The target is ribosomal RNA small subunit methyltransferase E from Gloeobacterales: MRAPRLLIEPDQIEGKCAQLTAAQARYLRQVLRLRNGAKVTVANGQGQLWQAVLAGEFLQLAGPIAAEQTELATIATIACAVPKGDRWDWLLQKATELGVGRIVPLIAARSVVRPDAARHRRWQAIVREAAEQSERLILPVIELPADFAAFVATCQDEVRLVCTARGGRPSLLRFLPTPRITLVFGPEGGFEEAEVARARTAGFAECGLGKRILRAETAPLVALSWLAAWDEGLTEDA

The starting binder is a nanobody (VHH): EVQLVESGGGVVQPGGSLRLSCVASRIIYIMYIPAWYRQTPGNQRDWLATIRDERNILYADSVKGRFTVSRDNAKNTVYLQMNSLRPEDTALYYCRDQNGEYWGQGTLVTVSS

This is the structural model for those sequences.
């Protein structure tokens, strides 16, 4: 049976020990029914992996573990208007599974949902759980909600794209390779022309995601899956 | 905290070569997605290359074919081999771990006749 994997914060590590939180200890002992001496794989969410052994309220770290690289070489940010209901939670989960590095909840002119900071802890928990389940080495970041204008004014990634349903736009793949990419997605009603113009002035280009119109929660996942396919060398022959 | 230290810069004639090194200071920290950037005075840093592993290496068009990035995890070191250097390659060269926002202090490369 393969050792369970636990994602911890870097500040839980001191020397050769990791201090478990109460929730983590409860998970290992009560949910997984582990005893002292049981093997646990520890990830720090920053690309480091160790073999460890459960010892009371601590994990005794042994040696580093070589791990298959699970992360995209291009660091991807999605900045998305938040859809209603549980579609946002689903988007957070699936974007995490697809290798997103950073998620920005946007508030745009035509946004129906205008989230506040109160939901941030719950979103972080969703992202953390998805990162653990997909065995990612890097914990993605979910940001506080941002106004569209403020976000585009401060974005500094090398490639900055607004993904639209408008025809005649180049594929996001035309902008690769890049070390970092930001992909912006509007609410169901789209962006106003003034918003697109503001993004363009801030150095954003427009890109397309194929011939079919995609729902607001679908488009970011399609973009991430195309990026992942490119990262794995699956599109180079086209 | 993690410190990244670049070395290997210097003065070289056009057409020459240099090899830069970047070493991370903490033994238990391995740079996850190292990258090289350069900066000329008054300009933003330009991305040059990123390496995740030997199968996933990205290069900017301006250096592809002339520069080669590699890594040695045992030494916790990333290298940038620069060939066919041109005067426009004169810059401060920085390494970065893309995951952790860690930058080095830079090493100066001057290409002059």
């Amino acid at each position: 049976m393969r050792a369970p994997r636990l994602l911890i914060e870097p500040d839980q590590i001191e020397g050769k020990c990791a201090q478990l939180t109460a929730a983590q200890a409860r998970y290992l002992r009560q949910v997984l029914r582990l005893r002292n001496g049981a093997k646990v794989t520890v990830a720090n969410g920053q690309g480091q992996l160790w073999q460890a052994v459960l010892a009371g309220e601590f994990l005794q770290l042994a040696g580093p573990i070589a791990a298959e690289q699970t992360e995209l070489a291009t660091i991807a940010t999605i900045a998305c208007a938040v859809p209603k209901g549980d579609r946002w939670d689903w988007l957070l989960q699936k974007a995490t599974e697809l290798g997103v590095g950073r998620i920005v909840p946007l508030i745009a002119a035509r946004s129906v949902v205008r989230p506040d900071a109160a939901r941030h802890r719950r979103w972080q928990a969703i992202v953390r759980e998805a990162a653990e389940q997909s065995e990612r080495l890097i914990l993605p970041v979910i940001e506080l909600p941002a106004d569209f204008a403020a976000f585009v004014a401060t974005c500094q990634d090398e490639v900055r794209l607004v993904c639209t349903a408008r025809g005649g736009r180049p594929s996001l793949l035309r902008f690769l390779p890049t070390p970092r990419i930001t992909l912006v997605f509007g609410p169901e009603g789209g962006f106003e022309e003034a918003e697109v113009a503001r993004a363009r002035t801030a150095g954003f280009a427009e890109c397309g995601l194929g011939k079919r119109i995609l729902r607001a929660e679908t488009a970011p996942l399609v973009a991430l899956s195309w990026l992942a396919a490119w990262d794995e060398g699956l599109t180079e022959d086209a | 905290e993690v410190q990244l230290v670049e070395s290997g810069g210097g003065v070289v004639q056009p057409g020459g070569s240099l090899r830069l090194s970047c070493v991370a200071s903490r033994i238990i920290y391995i740079m996850y997605i190292p990258a090289w950037y350069r900066q000329t005075p008054g300009n933003q840093r330009d991305w040059l290359a990123t390496i995740r592993d030997e199968r996933n290496i990205l290069y900017a068009d301006s250096v592809k074919g002339r520069f080669t990035v590699s890594r040695d995890n045992a030494k916790n070191t990333v290298y940038l081999q620069m060939n066919s250097l041109r005067p426009e390659d004169t810059a401060l060269y920085y390494c970065r771990d893309q995951n952790g926002e860690y930058w080095g202090q830079g090493t100066l490369v001057t290409v002059s006749s």

Residues are numbered sequentially along each chain, without an antibody numbering scheme. The site on the target is mostly loops, including Q46 to Q48, Q69 to T74, I138 and P177 to P179, with I75 and R180 on strands and W230 and D231 in a helix. The binder meets it with all three CDRs and some framework residues. Nothing here is measured in a lab: structures and outcomes are all computed.

## Design 1: I30L and N99D

The binder with I30L and N99D is predicted to be a much weaker hit than the start, and has no reliable pose. Originally, I30 in CDR1 makes a backbone hydrogen bond to target Q48, while N99 in CDR3 bonds to the backbone of target Q46 and rests against I138. Aspartate cannot donate that bond and puts charge beside a hydrophobic residue, a plausible but unisolated cause.

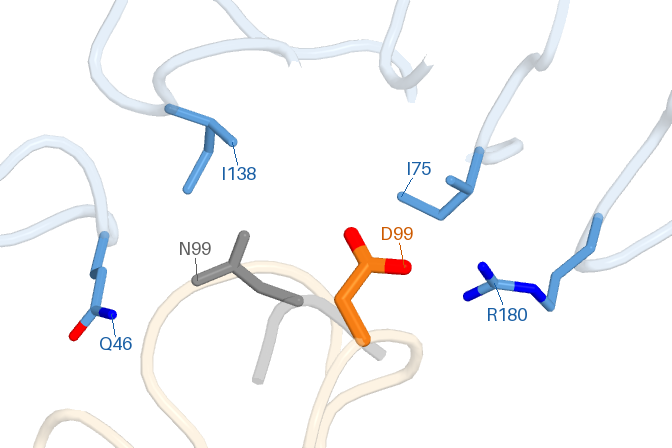
N99D, laid onto the earlier pose near target Q46, I75, I138 and R180, with the old side chain gray, the new one orange and target residues blue. Only one of the repeated predictions is pictured each time, with dashes for its possible hydrogen bonds; only those that persist from model to model count as bonds in the text.

## Design 2: T50P and Y59N

T50P and Y59N in CDR2 strongly disfavor predicted binding, and no dependable pose emerges. Binder T50 only grazes target A73 and P179, and Y59 grazes P177, so lost contacts explain little. Proline removes a backbone NH and may distort the strand that supports CDR2.

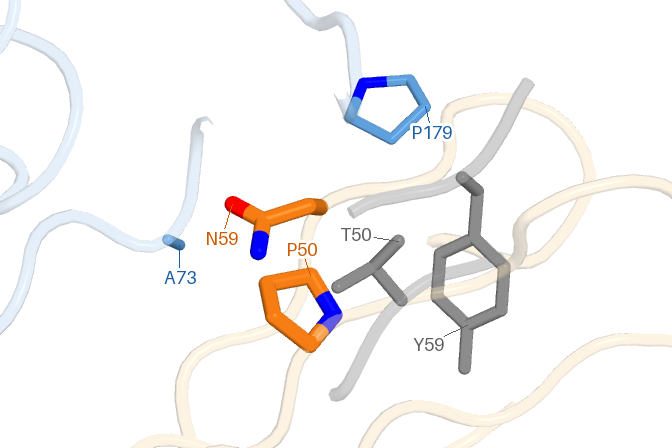
T50P and Y59N, with target A73 and P179.

## Design 3: Y32F and L58P

With Y32F and L58P, predicted binding goes down sharply. In CDR1, F32 keeps the tyrosine's packing against target G47, E71, L137 and I138, but loses Q69. In CDR2, P58 retains target P177 and gives up A73 and W230. Binder R52 also leaves target Q69, though it gains a bond to the D231 backbone. Losing leucine's hydrophobic reach seems the likelier cost.

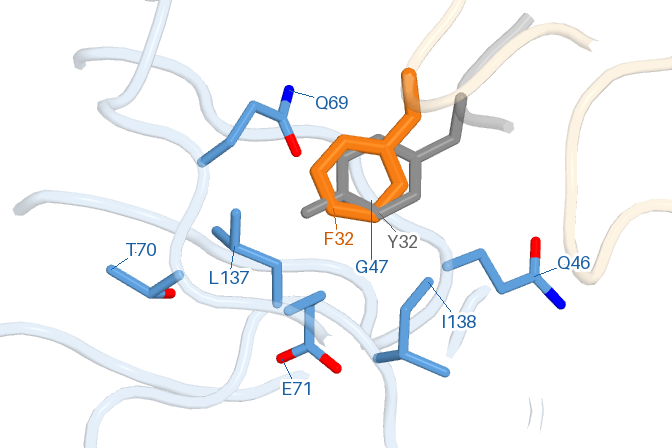
Y32F among target G47, Q69, E71, L137 and I138.

## Design 4: I33F and Q98D

The binder carrying I33F and Q98D is a far weaker predicted hit, with no trustworthy pose. I33 in CDR1 sits at the edge of contact with target L72, A73 and I75, where a phenyl ring may not fit. Q98 in CDR3 makes a backbone hydrogen bond to target R180. Aspartate might seem a natural partner for that arginine, but any benefit is invisible in this pair.

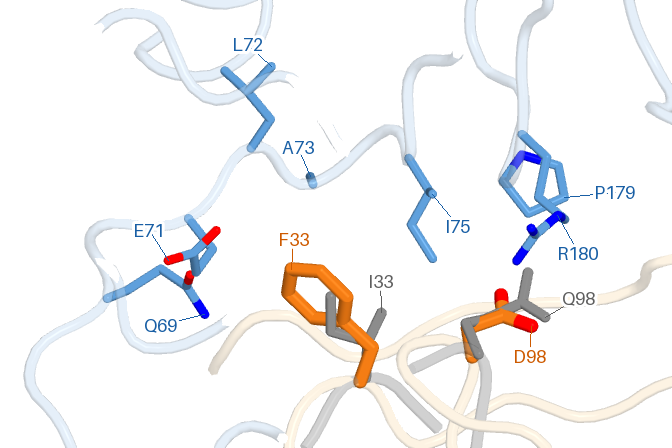
I33F and Q98D near target L72, A73, I75 and R180.

## Design 5: Y29F and D53R

Y29F and D53R heavily disfavor binding in the model, which finds no convincing pose. Binder Y29 in CDR1 only brushes target Q48, and D53 in CDR2 brushes Q69. These contacts do not explain the drop, although reversing the charge beside binder R52 could unsettle the loop.

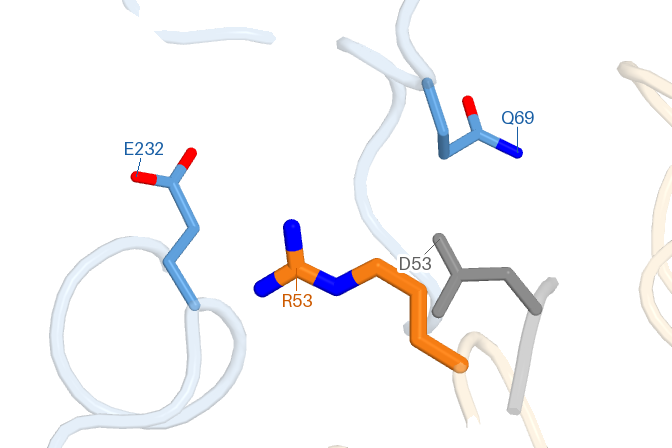
D53R, with target Q69 and E232.

## Design 6: R52K and L58A

With R52K and L58A, expected binding goes down. Lysine preserves binder R52's salt bridge to target D231 and its hydrogen bond to the E71 backbone, but trades packing on Q69 and E71 for A73. Binder A58, like the earlier proline, keeps target P177 and loses A73 and W230. Binder Q98 also loses its bond to target R180. Keeping the charge is apparently not enough when the surrounding packing thins.

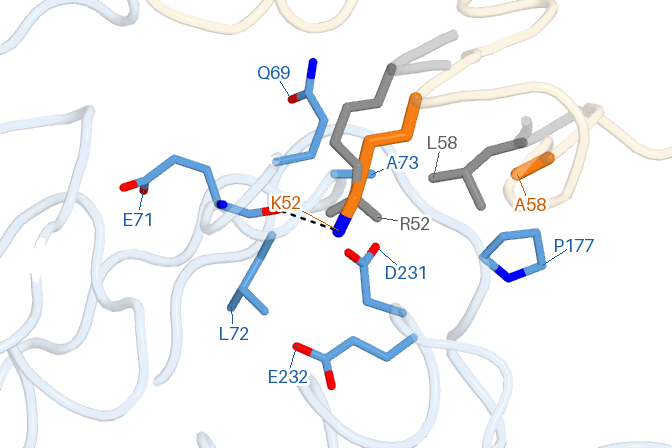
R52K and L58A near target Q69, E71, A73, P177 and D231.

## Design 7: N56T and G100L

The binder with N56T and G100L is predicted to be a stronger hit than the start. In CDR2, N56 is only marginally in touch with target A73 and D231, whereas threonine settles against D231. In CDR3, glycine offers no lasting contact, and leucine reaches target Q46. Either addition could account for the gain, and both are carried forward.

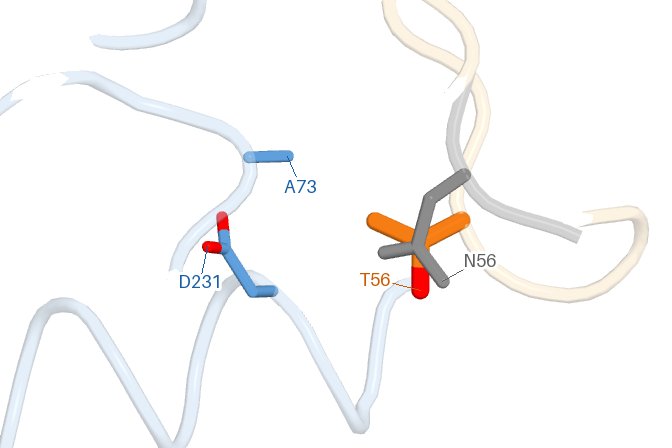
N56T beside target A73 and D231.

## Design 8: R52I and E101Q

R52I and E101Q greatly disfavor predicted binding relative to design 7, leaving the pose uncertain. Binder R52 in that design lies against target Q69 and A73 and bonds to the E71 backbone, while E101 in CDR3 only skims target R180. Isoleucine is shorter than arginine and has no side-chain donor, making it the more likely culprit.

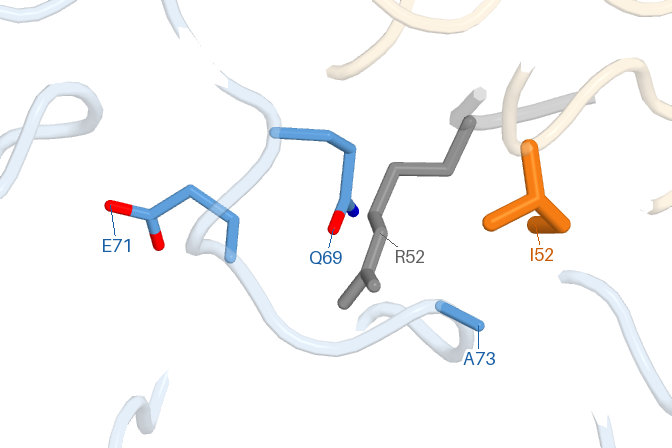
R52I, with target Q69, E71 and A73.

## Design 9: Y32E and T56H

With Y32E and T56H, modelled binding goes down. Binder E32 keeps target I138 but loses the tyrosine's contacts with G47, Q69, E71 and L137. Binder H56 still rests on target D231, and R52 picks up packing against E71. A carboxylate probably suits position 32 poorly, between the target's hydrophobic I138 and acidic E71.

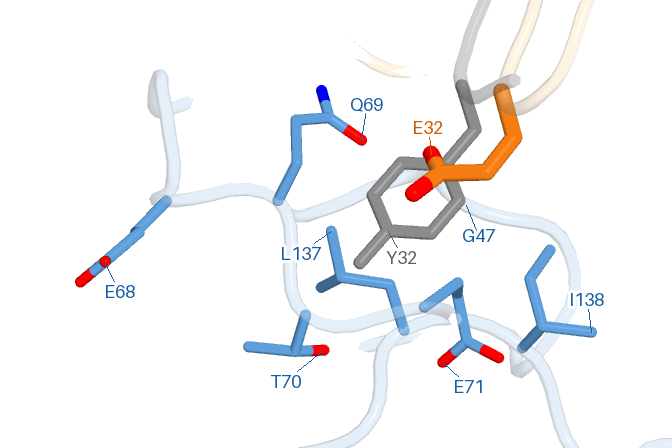
Y32E among target G47, Q69, E71, L137 and I138.

## Design 10: T50P and Y59W

The binder with T50P and Y59W is a much weaker predicted hit than the best design so far. Binder P50 now presses on target A73, while W59, like tyrosine, hardly reaches P177. The interface shifts: binder I30 gains target I65 and A66, and I33 gains E71, but L58 loses A73, Q98 loses its bond to R180, and R96 moves away from that arginine. Both T50P designs fall steeply, which casts suspicion on proline, though position 59 changes in each.

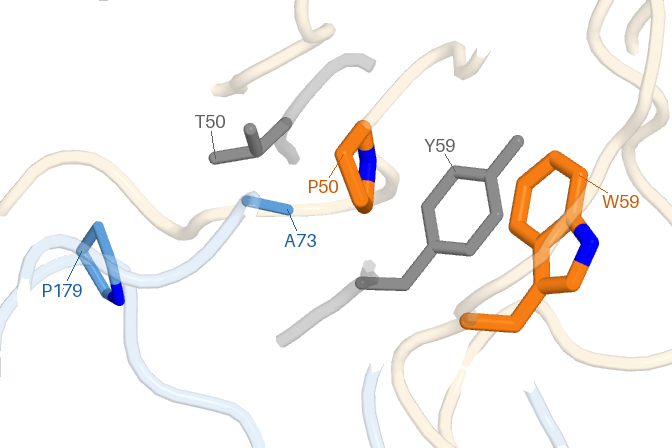
T50P and Y59W, with target A73 and P179.

## Design 11: I57K and N99Y

I57K and N99Y favor predicted binding over design 7. Binder position 57 in CDR2 makes no persistent contact before or after. At 99, asparagine's bond to target Q46 gives way to a tyrosine that keeps I138, adds packing against E71 and I75, and bonds to the L72 backbone. Binder Y29 loses target Q48. A ring with a polar tip suits this mixed surface and probably drives the gain. Both substitutions are kept.

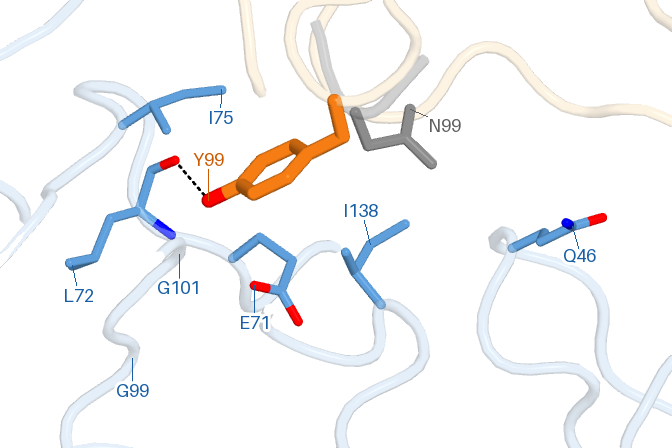
N99Y near target Q46, E71, L72, I75 and I138.

## Design 12: I28G and Y32V

With I28G and Y32V, computed binding goes up again. Binder position 28 in CDR1 stays on the fringe of target Q48 and P64. V32 holds target E71 and I138 while releasing Q69 and L137, and binder Y29 regains target Q48. The large ring is therefore dispensable here. A smaller side chain or a more flexible backbone may let CDR1 seat better beside binder Y99. Both substitutions go forward.

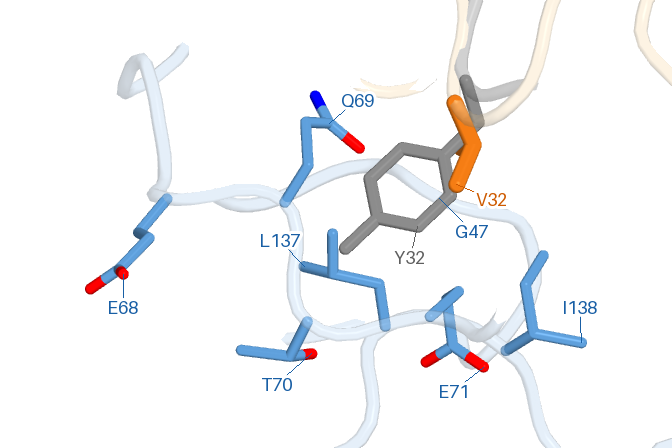
Y32V among target Q69, E71, L137 and I138.

## Design 13: R26E and I30H

The binder with R26E and I30H is predicted to be a comparable hit to design 12, which stays the best design so far. In CDR1, neither residue at 26 holds on to the target. Binder I30 lightly touches target G47, I65 and Q69, while H30 makes a backbone hydrogen bond to Q48, with no net benefit for the pair.

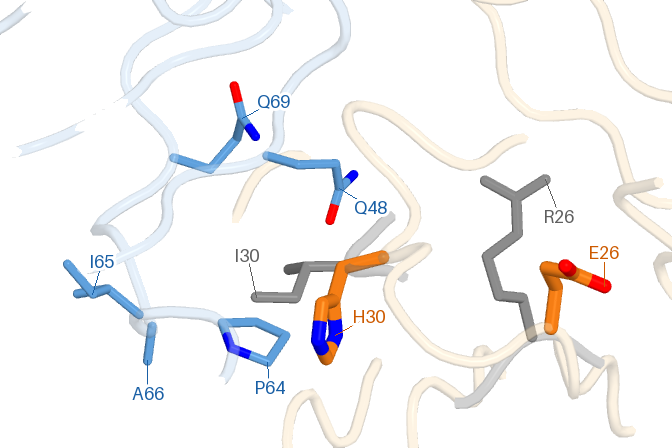
I30H and R26E, with target Q48, P64, I65 and Q69.

## Design 14: Y29T and T56G

Y29T and T56G have a neutral influence on predicted binding and are not kept. Binder T29 loses target Q48, G56 loses threonine's hydrogen bond to the D231 backbone, and V32 loses E71. New contacts may compensate: binder R52 meets target A73, L58 meets L234, and E101 forms a salt bridge with target R102.

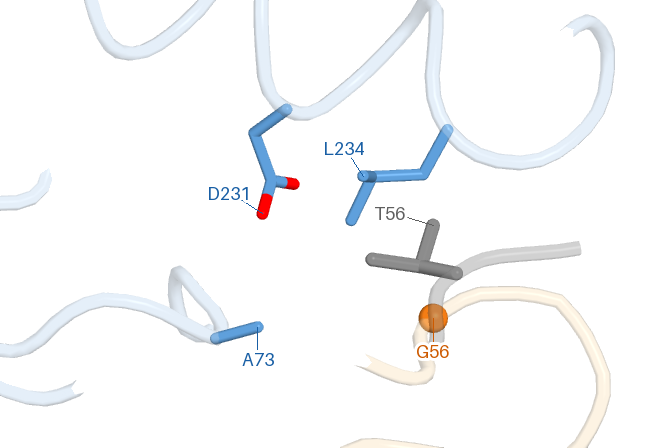
T56G near target A73, D231 and L234.

## Design 15: Y59K and R96Q

With Y59K and R96Q, expected binding stays put, and neither is adopted. Binder position 59 remains barely within reach of target P177. Glutamine at 96 in CDR3 removes a positive charge near target R180, and binder R52 gains a salt bridge to target E232. Both effects look helpful, and the contacts do not explain why nothing improves.

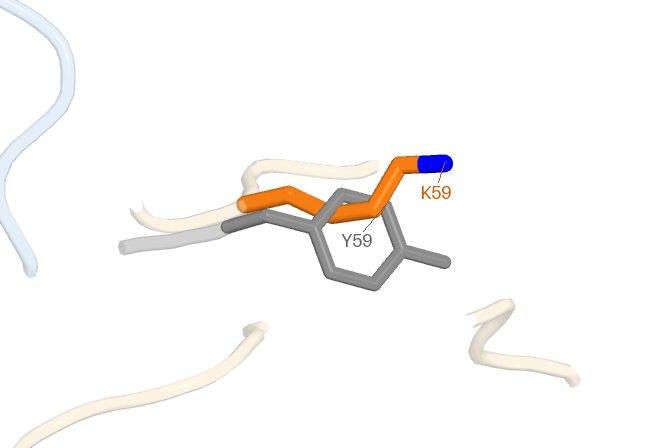
Close-up of Y59K, with no target residue near enough to be drawn.

## What this target wants

The best overall is design 12, which combines I28G, Y32V, N56T, I57K, N99Y and G100L and is predicted to bind far better than the start, with a confidently modelled interface.

Its sequence is: EVQLVESGGGVVQPGGSLRLSCVASRIGYIMVIPAWYRQTPGNQRDWLATIRDERTKLYADSVKGRFTVSRDNAKNTVYLQMNSLRPEDTALYYCRDQYLEYWGQGTLVTVSS

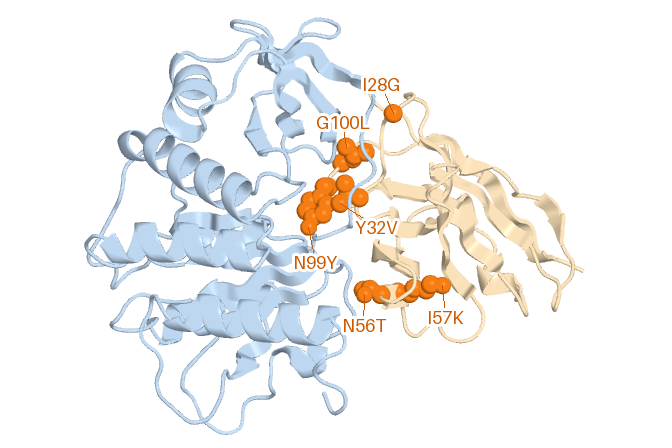
The whole final complex, with the target pale blue, the binder pale orange and side chains that differ from the start as orange spheres.

The predictions favor a binder that surrounds the target's E71 to I75 stretch. CDR2 supplies a long, positive donor at 52, with arginine reaching the E71 backbone and D231, and a full-sized hydrophobe at 58, with leucine covering A73, P177 and W230. CDR3 supplies tyrosine at 99 against target E71, I75 and I138, and glutamine at 98 against I75 and R180. In CDR1, compact nonpolar V32 and I33 cover target E71, A73 and I138. Binder T50 rests on target A73, and framework W47 on T178 and P179.

Binder positions 26, 29, 30, 56, 59 and 96 tolerate at least some change. The predictions argue against proline at 50 or 58, alanine at 58, replacing R52, and acidic side chains at 32, 98 or 99, and give reason for caution with I33F and D53R. Every substitution comes paired with another, so these preferences remain inferences.